The target was an HxlR-type helix-turn-helix domain protein from Bacillales, with the sequence: MIELKKADLSCPFTAAQKVLSGKWSFMIIFHLKDGPIRFNELLRKFDGLTHASLTKQLKQLESFQIIHREVYNQVPPKVEYSLTDLGKKLYPMINVLTEWGSEYIENCKIN

The starting binder was a nanobody of 113 residues: QVQLQESGGGLVQAGGSLRLSCAASGNSVLDDLMGWYRQAPGKEREFVAAIVDDGTAYYADSVKGRFTISRDNAKNTVYLQMNSLKPEDTAVYYCASDDGDYWGQGTQVTVSS

Co-folded model of the target and the binder:
């Protein structure tokens, strides 16, 4: 699990980079923007992501308070993952990243 | 895909006990939510018990106080301890991941009177 050191908290970009450093962090946040989702439903949105890898990255994002894991006390129970209020503040960045990605793809077609 | 294999079923007299095991195989690990379901002949599959990663357990009313679900994440195994068995508990017992997306092949439990 990646940890933030005291020095990391003195630089906003370093803190953000470490919080978002997981291989799949951006894609997980992207797929959570539409609301709560169950583990296997989220896993099915990825090609090549293993169950173990998703578990690890969800736990890391939860430890940074970017996502929330909710256990609904019902029979049978339900477990869902969603963005926290802090995690939702990443929506503008996700949108900008998507726009940049579209430009990059268009550039690949020309070059 | 998670591959689940149940074991531990068999024939037991009423009042007896059995312990079922469910192992995840291959490169799979247990899901955050794991559960046991059962299906008696001519009946729909019904919920028995579930356990989340933190150890919190849930039970159908018909088995509360008699059955105990547990998990060992290091061994990728879920257990169902069944005590005070009744003929009504006779069924094929299935291990399931998450909201029932993945099932094992099932293990037969037969409780004779």
């Amino acid at each position: 699990m990646i940890e933030l050191k005291k020095a990391d908290l003195s630089c906003p970009f370093t803190a953000a980079q470490k919080v978002l450093s997981g291989k799949w962090s951006f894609m997980i946040i992207f797929h959570l923007k539409d609301g709560p989702i169950r583990f296997n439903e989220l896993l099915r949105k990825f090609d090549g992501l293993t169950h173990a890898s998703l578990t690890k990255q969800l736990k890391q994002l939860e430890s940074f308070q970017i996502i929330h894991r909710e256990v609904y006390n019902q029979v049978p129970p339900k477990v869902e993952y969603s963005l926290t209020d802090l995690g939702k503040k990443l929506y503008p960045m996700i949108n900008v990243l998507t726009e940049w990605g579209s430009e990059y793809i268009e550039n690949c077609k020309i070059n | 895909q998670v591959q689940l294999q149940e074991s531990g079923g068999g024939l037991v007299q009423a009042g007896g006990s059995l312990r079922l095991s469910c192992a995840a195989s291959g490169n799979s690990v247990l899901d955050d939510l794991m559960g046991w379901y059962r299906q008696a002949p001519g009946k729909e599959r019904e919920f028995v018990a579930a356990i989340v990663d933190d150890g919190t357990a849930y039970y159908a009313d018909s088995v509360k106080g008699r059955f105990t679900i547990s998990r060992d994440n290091a061994k990728n195994t879920v257990y169902l301890q069944m005590n005070s068995l009744k003929p009504e508990d006779t069924a094929v017992y299935y291990c399931a991941s998450d909201d029932g997306d993945y099932w094992g092949q099932g293990t037969q439990v037969t409780v004779s009177s």

Residues were numbered sequentially along each chain, without an antibody numbering scheme. The site on the target comprised helical residues (F39, N40, R44, H51, T55, L58, K59 and E62), strand residues (R69, V71, K78, V79 and Y81) and loop residues (R38, N73, V75, P76 and P77). All structures and effects described here were computed, and none was measured experimentally. Each mutant was built on and compared with the best design so far, termed the reference. The first reference was the starting nanobody, which could not be placed on the target with confidence.

L33F, in CDR1, probably gave a worse binder according to the prediction. It replaced a leucine with a larger aromatic ring, but neither complex was reliable enough for contacts to explain the result.

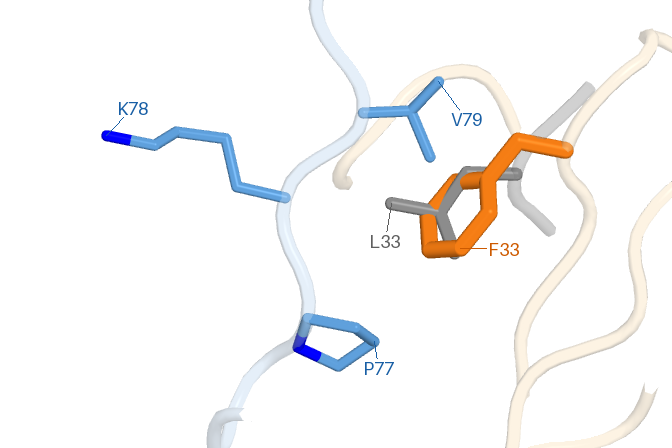
L33F near target P77, K78 and V79, with the old side chain in gray, the new one in orange and target residues in blue. Dashes in these pictures mark polar contacts in a single prediction; the discussion ignores those that don't recur across predictions.

With V52D in CDR2, the nanobody was predicted to bind less well. A charge in place of a hydrophobic group can be costly to bury, although the binding mode remained too uncertain to show this.

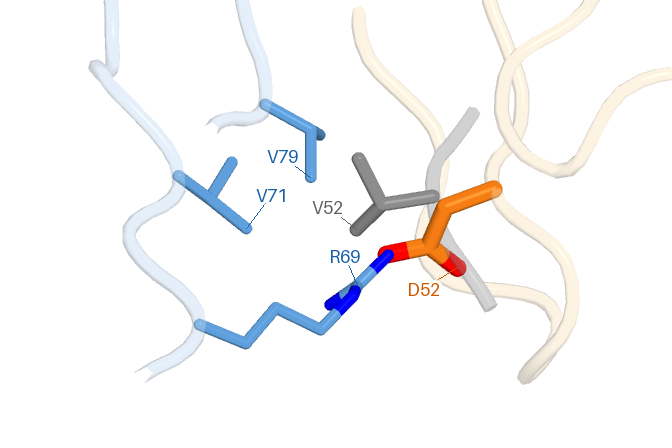
V52D with target R69, V71 and V79.

The binding prediction for D98Y, in CDR3, was essentially no change. Exchanging a carboxylate for an aromatic ring left the nanobody without a defined position on the target.

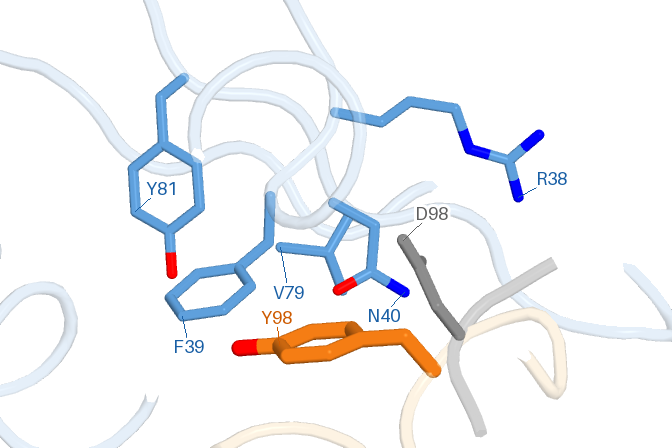
D98Y with target R38, F39, N40, V79 and Y81.

Against the reference, A50W in CDR2 was computed to be weaker. Tryptophan needs far more room than alanine, but no dependable model was available to show a clash.

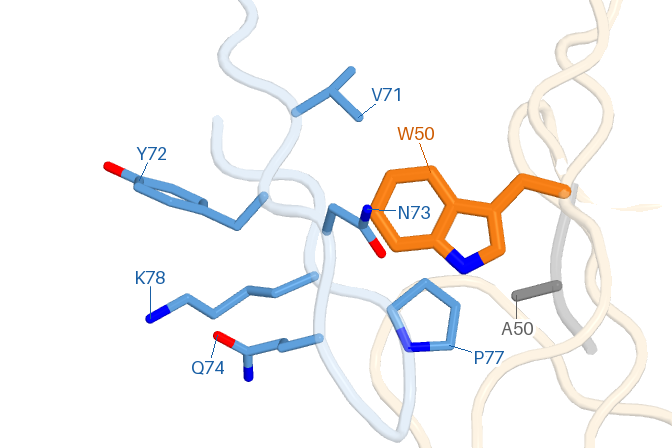
A50W with target V71, N73 and P77.

With D54N in CDR2, the reference was roughly matched in predicted binding. The neutral amide made no consistent contact with the target, and the original aspartate had not been reliably placed. The starting sequence therefore remained the reference.

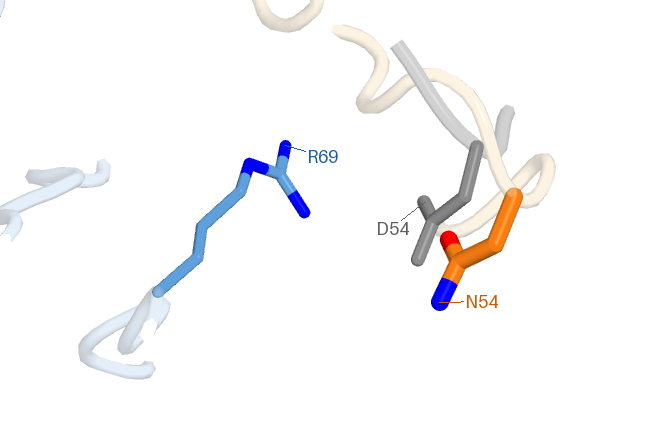
D54N with target R69.

The CDR2 double mutant D53W/Y58F was, by prediction, probably a better binder. Contacts could now be assigned: binder W53 lay against target K59, and binder F58 against target V71, N73 and P77. A tryptophan ring can cover the aliphatic stem of a lysine, while phenylalanine suits valine and proline surfaces. Neither mutation was tested alone, so their contributions could not be separated. Both were carried forward.

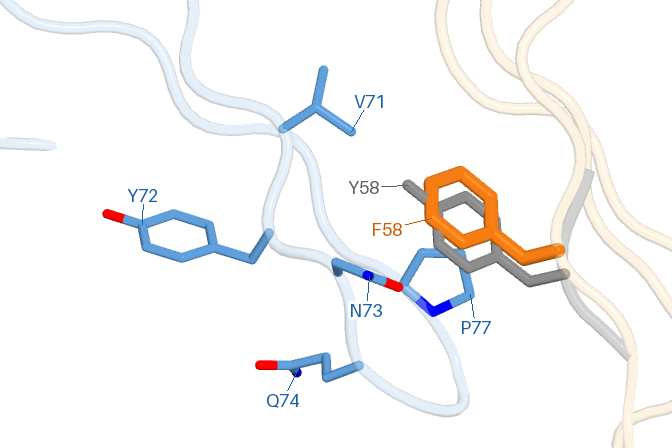
Y58F with target V71, N73 and P77.

With V29G in CDR1, the nanobody was expected to bind far better. The valine had rested on target A52, whereas the glycine formed a backbone hydrogen bond to target H51. Binder W53 gained contact with target L58 and Y81, and binder D32 exchanged its packing on target R69 for packing on Y81, although binder D98 lost its contacts with target N40. Removing the side chain plausibly let the loop approach the helix and the neighbouring residues settle. This mutant became the reference.

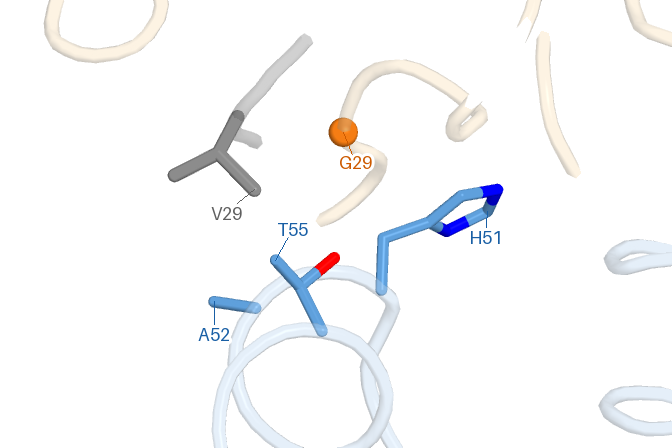
V29G with target H51, A52 and T55.

The binding prediction for V52T, in CDR2, showed no clear change. Threonine has nearly the shape of valine, and both only grazed target R69, V71 and V79. Added contacts from binder L33 to target K78 and V79, and from binder W53 to target F39, brought no evident benefit, and valine was kept.

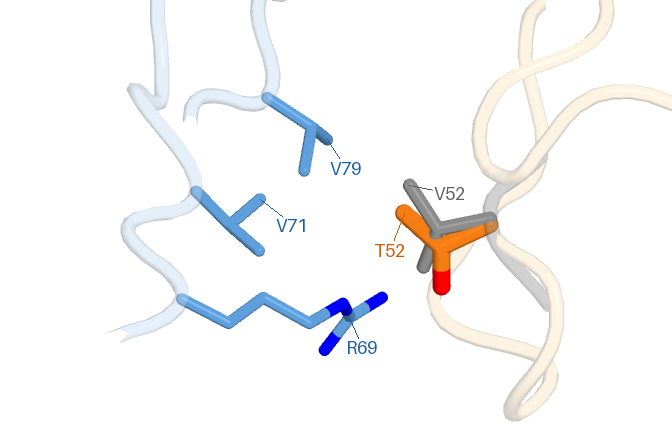
V52T with target R69, V71 and V79.

Relative to the reference, S28A in CDR1 was modelled as about equivalent. Both residues made only marginal contact with target H51, suggesting that the hydroxyl mattered little. Binder Y102 lost its packing against target N40 without apparent cost, and the mutation was not retained.

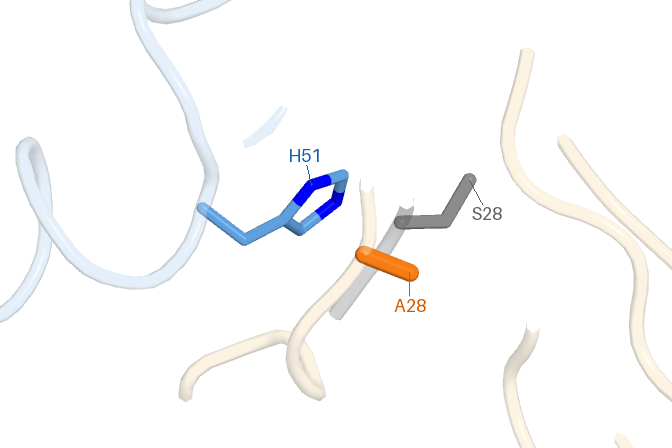
S28A with target H51.

With D31S in CDR1, the reference was outperformed in predicted binding. Serine preserved the aspartate's contact with target F39 and its hydrogen bond to N40, giving up the bond to H51. In CDR3, binder D98 regained its packing and its hydrogen bond to the backbone of target N40, and binder D99 formed a salt bridge with target R38. A small neutral donor may have fitted better beside an aromatic ring and among the binder's other acidic groups. D31S was carried forward.

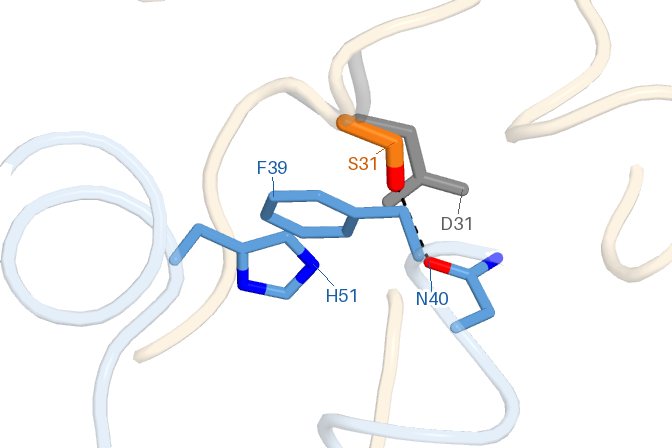
D31S with target F39, N40 and H51.

S31Y, at the same position, was predicted to give a much worse binder. Tyrosine touched target F39, N40 and H51 but lacked the serine's hydrogen bond to N40. Although binder S28 gained packing and a hydrogen bond with target H51, binder D32 lost its packing on target F39 and Y81, and binder W53 left target L58. The bulky ring appeared to hold its neighbours away from the surface.

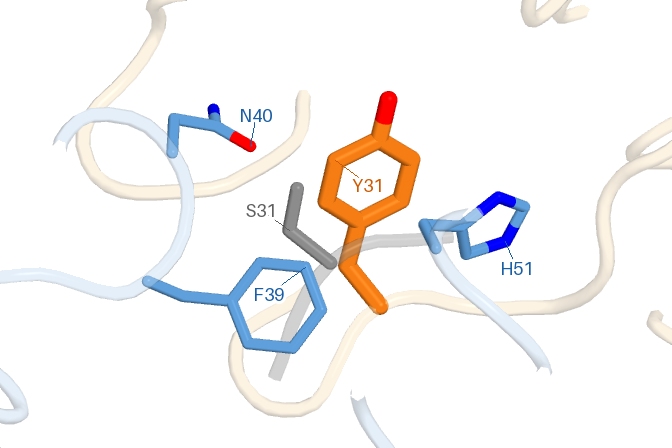
S31Y with target F39, N40 and H51.

With G29I in CDR1, the nanobody was expected to bind far less well. Isoleucine lay against target H51 and A52 in place of the glycine's backbone hydrogen bond. Packing was again lost between binder D32 and target F39 and Y81, and between binder W53 and target L58. Together with the earlier valine, this suggested that a branched side chain obstructed close approach.

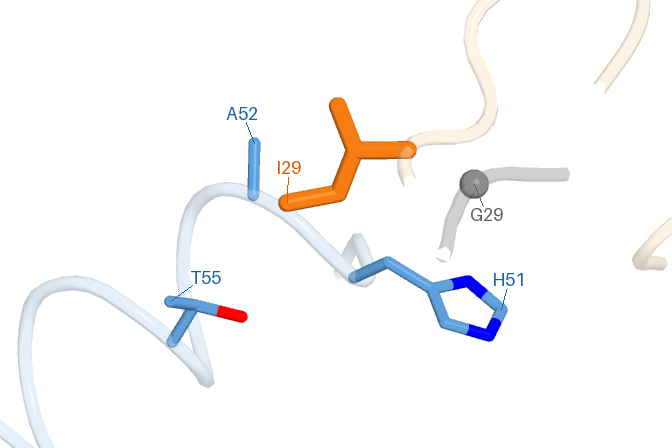
G29I with target H51, A52 and T55.

The binding prediction for S31I combined with A57T was a large loss. Binder I31 kept no steady contact where serine had engaged target F39 and N40, and CDR2 position 57 made none before or after. The bond from binder G29 to target H51 disappeared, as did the packing of binder D32 on target F39 and Y81. New hydrogen bonds, between the backbones of binder S28 and target A52 and from binder D98 to target N40, did not compensate. The pattern pointed to position 31, but an effect of A57T could not be excluded.

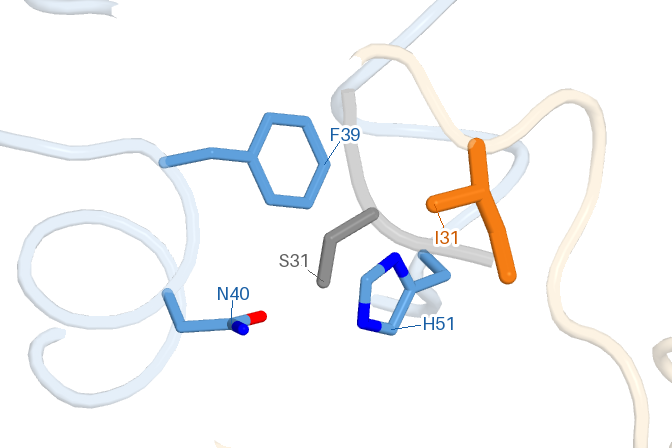
S31I with target F39, N40 and H51.

Against the reference, G29D was computed to be weaker. Aspartate contacted target H51 and hydrogen-bonded to the backbone of A52, but the glycine's backbone bond to H51 was lost. The penalty was smaller than for isoleucine, yet even a side chain with a polar partner seemed less suitable than none.

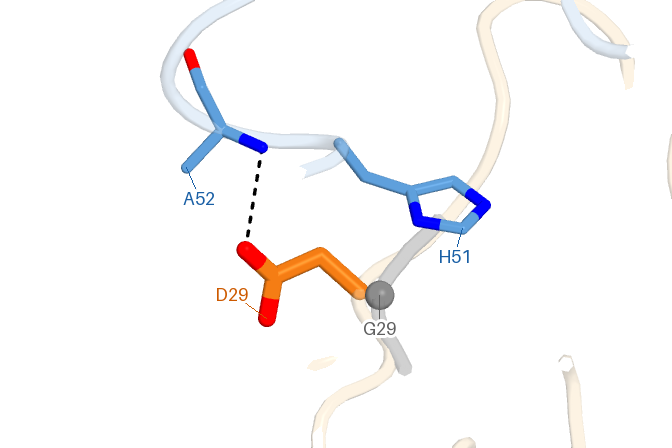
G29D with target H51 and A52.

With D98L in CDR3, the reference remained the better predicted binder. Leucine packed against target R38 and F39, abandoning the aspartate's contact with N40 and its hydrogen bond to that backbone. Binder S31 and D101 also lost hydrogen bonds to target N40, and binder Y102 lost its bond to target R44. The aspartate probably helped to organise this polar network. Its replacement by tyrosine had been neutral, but in a design with no settled binding mode.

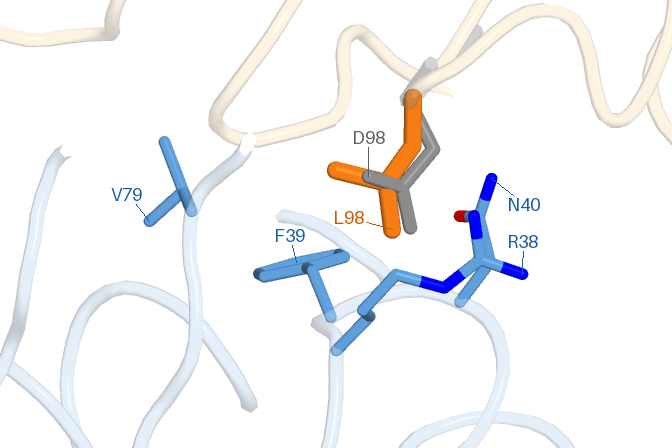
D98L with target R38, F39, N40 and V79.

G29N, in CDR1, probably gave a worse binder according to the model. Asparagine rested on target H51 without the glycine's backbone hydrogen bond. Since neutral, acidic and hydrophobic replacements had all fallen short, the preference for glycine more likely reflected its size or backbone flexibility than any effect of charge.

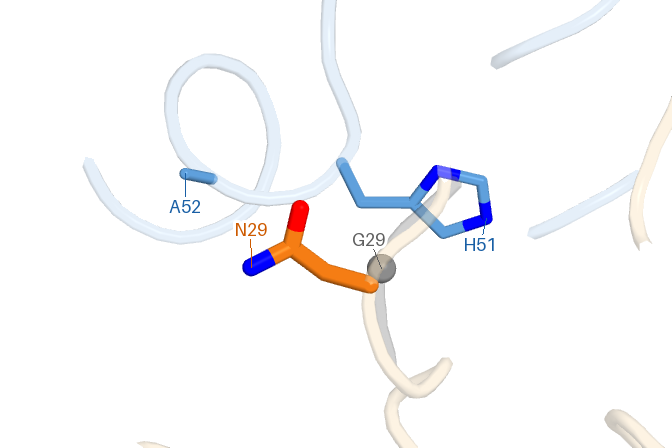
G29N with target H51 and A52.

With L33I in CDR1, the nanobody was expected to bind about as well as before. Isoleucine kept the leucine's contact with target P77 and also reached target V79, as did binder D32. The two isomers appeared to serve this hydrophobic patch equally, and leucine was kept.

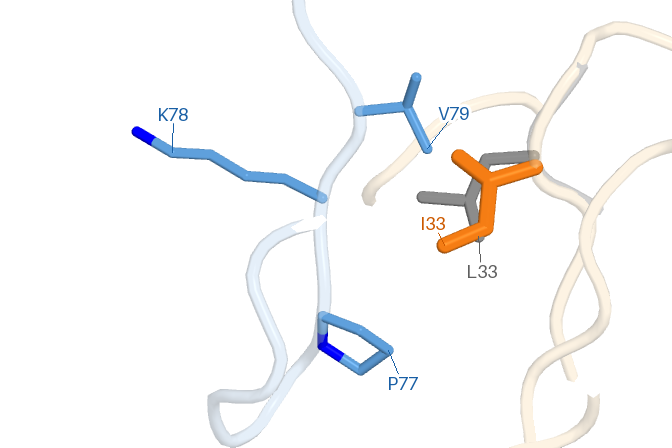
L33I with target P77, K78 and V79.

The best design overall thus carried V29G, D31S, D53W and Y58F. It was predicted to bind far better than the starting nanobody, with a confidently modelled interface and the sequence: QVQLQESGGGLVQAGGSLRLSCAASGNSGLSDLMGWYRQAPGKEREFVAAIVWDGTAFYADSVKGRFTISRDNAKNTVYLQMNSLKPEDTAVYYCASDDGDYWGQGTQVTVSS

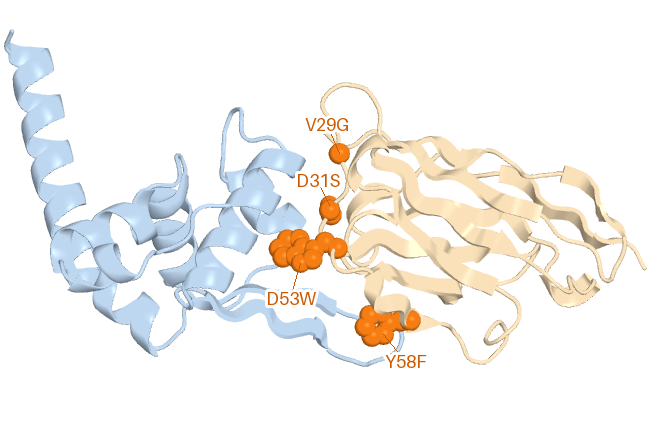
The final complex, with the target in pale blue, the binder in pale orange and side chains that differ from the start as orange spheres.

Taken together, the predictions favoured a compact CDR1, with glycine at binder position 29 bonding through its backbone to target H51, and serine at 31 meeting target F39 and N40. These small residues appeared to let binder D32 rest against target F39 and Y81, hydrogen-bond to Y81 and form a salt bridge with R69, which binder D54 also paired with. The favoured CDR2 was aromatic, with W53 covering target T55, L58, K59, R69 and Y81, and F58 covering target V71, N73 and P77. Binder L33, A50 and framework F47 completed the hydrophobic contact around target P77, and either leucine or isoleucine served at position 33.

In CDR3 the predictions favoured polar and acidic side chains: binder S97, D98 and D101 hydrogen-bonded to target N40, D99 paired with target R38, and D101 and Y102 engaged target R44. They disfavoured every side chain tried at binder position 29, bulk at 31 and leucine at 98, as well as, on the weaker evidence of uncertain models, phenylalanine at 33, tryptophan at 50 and aspartate at 52. Added contacts were not favoured when they came at the expense of the close fit of CDR1 or the hydrogen bonds around target N40.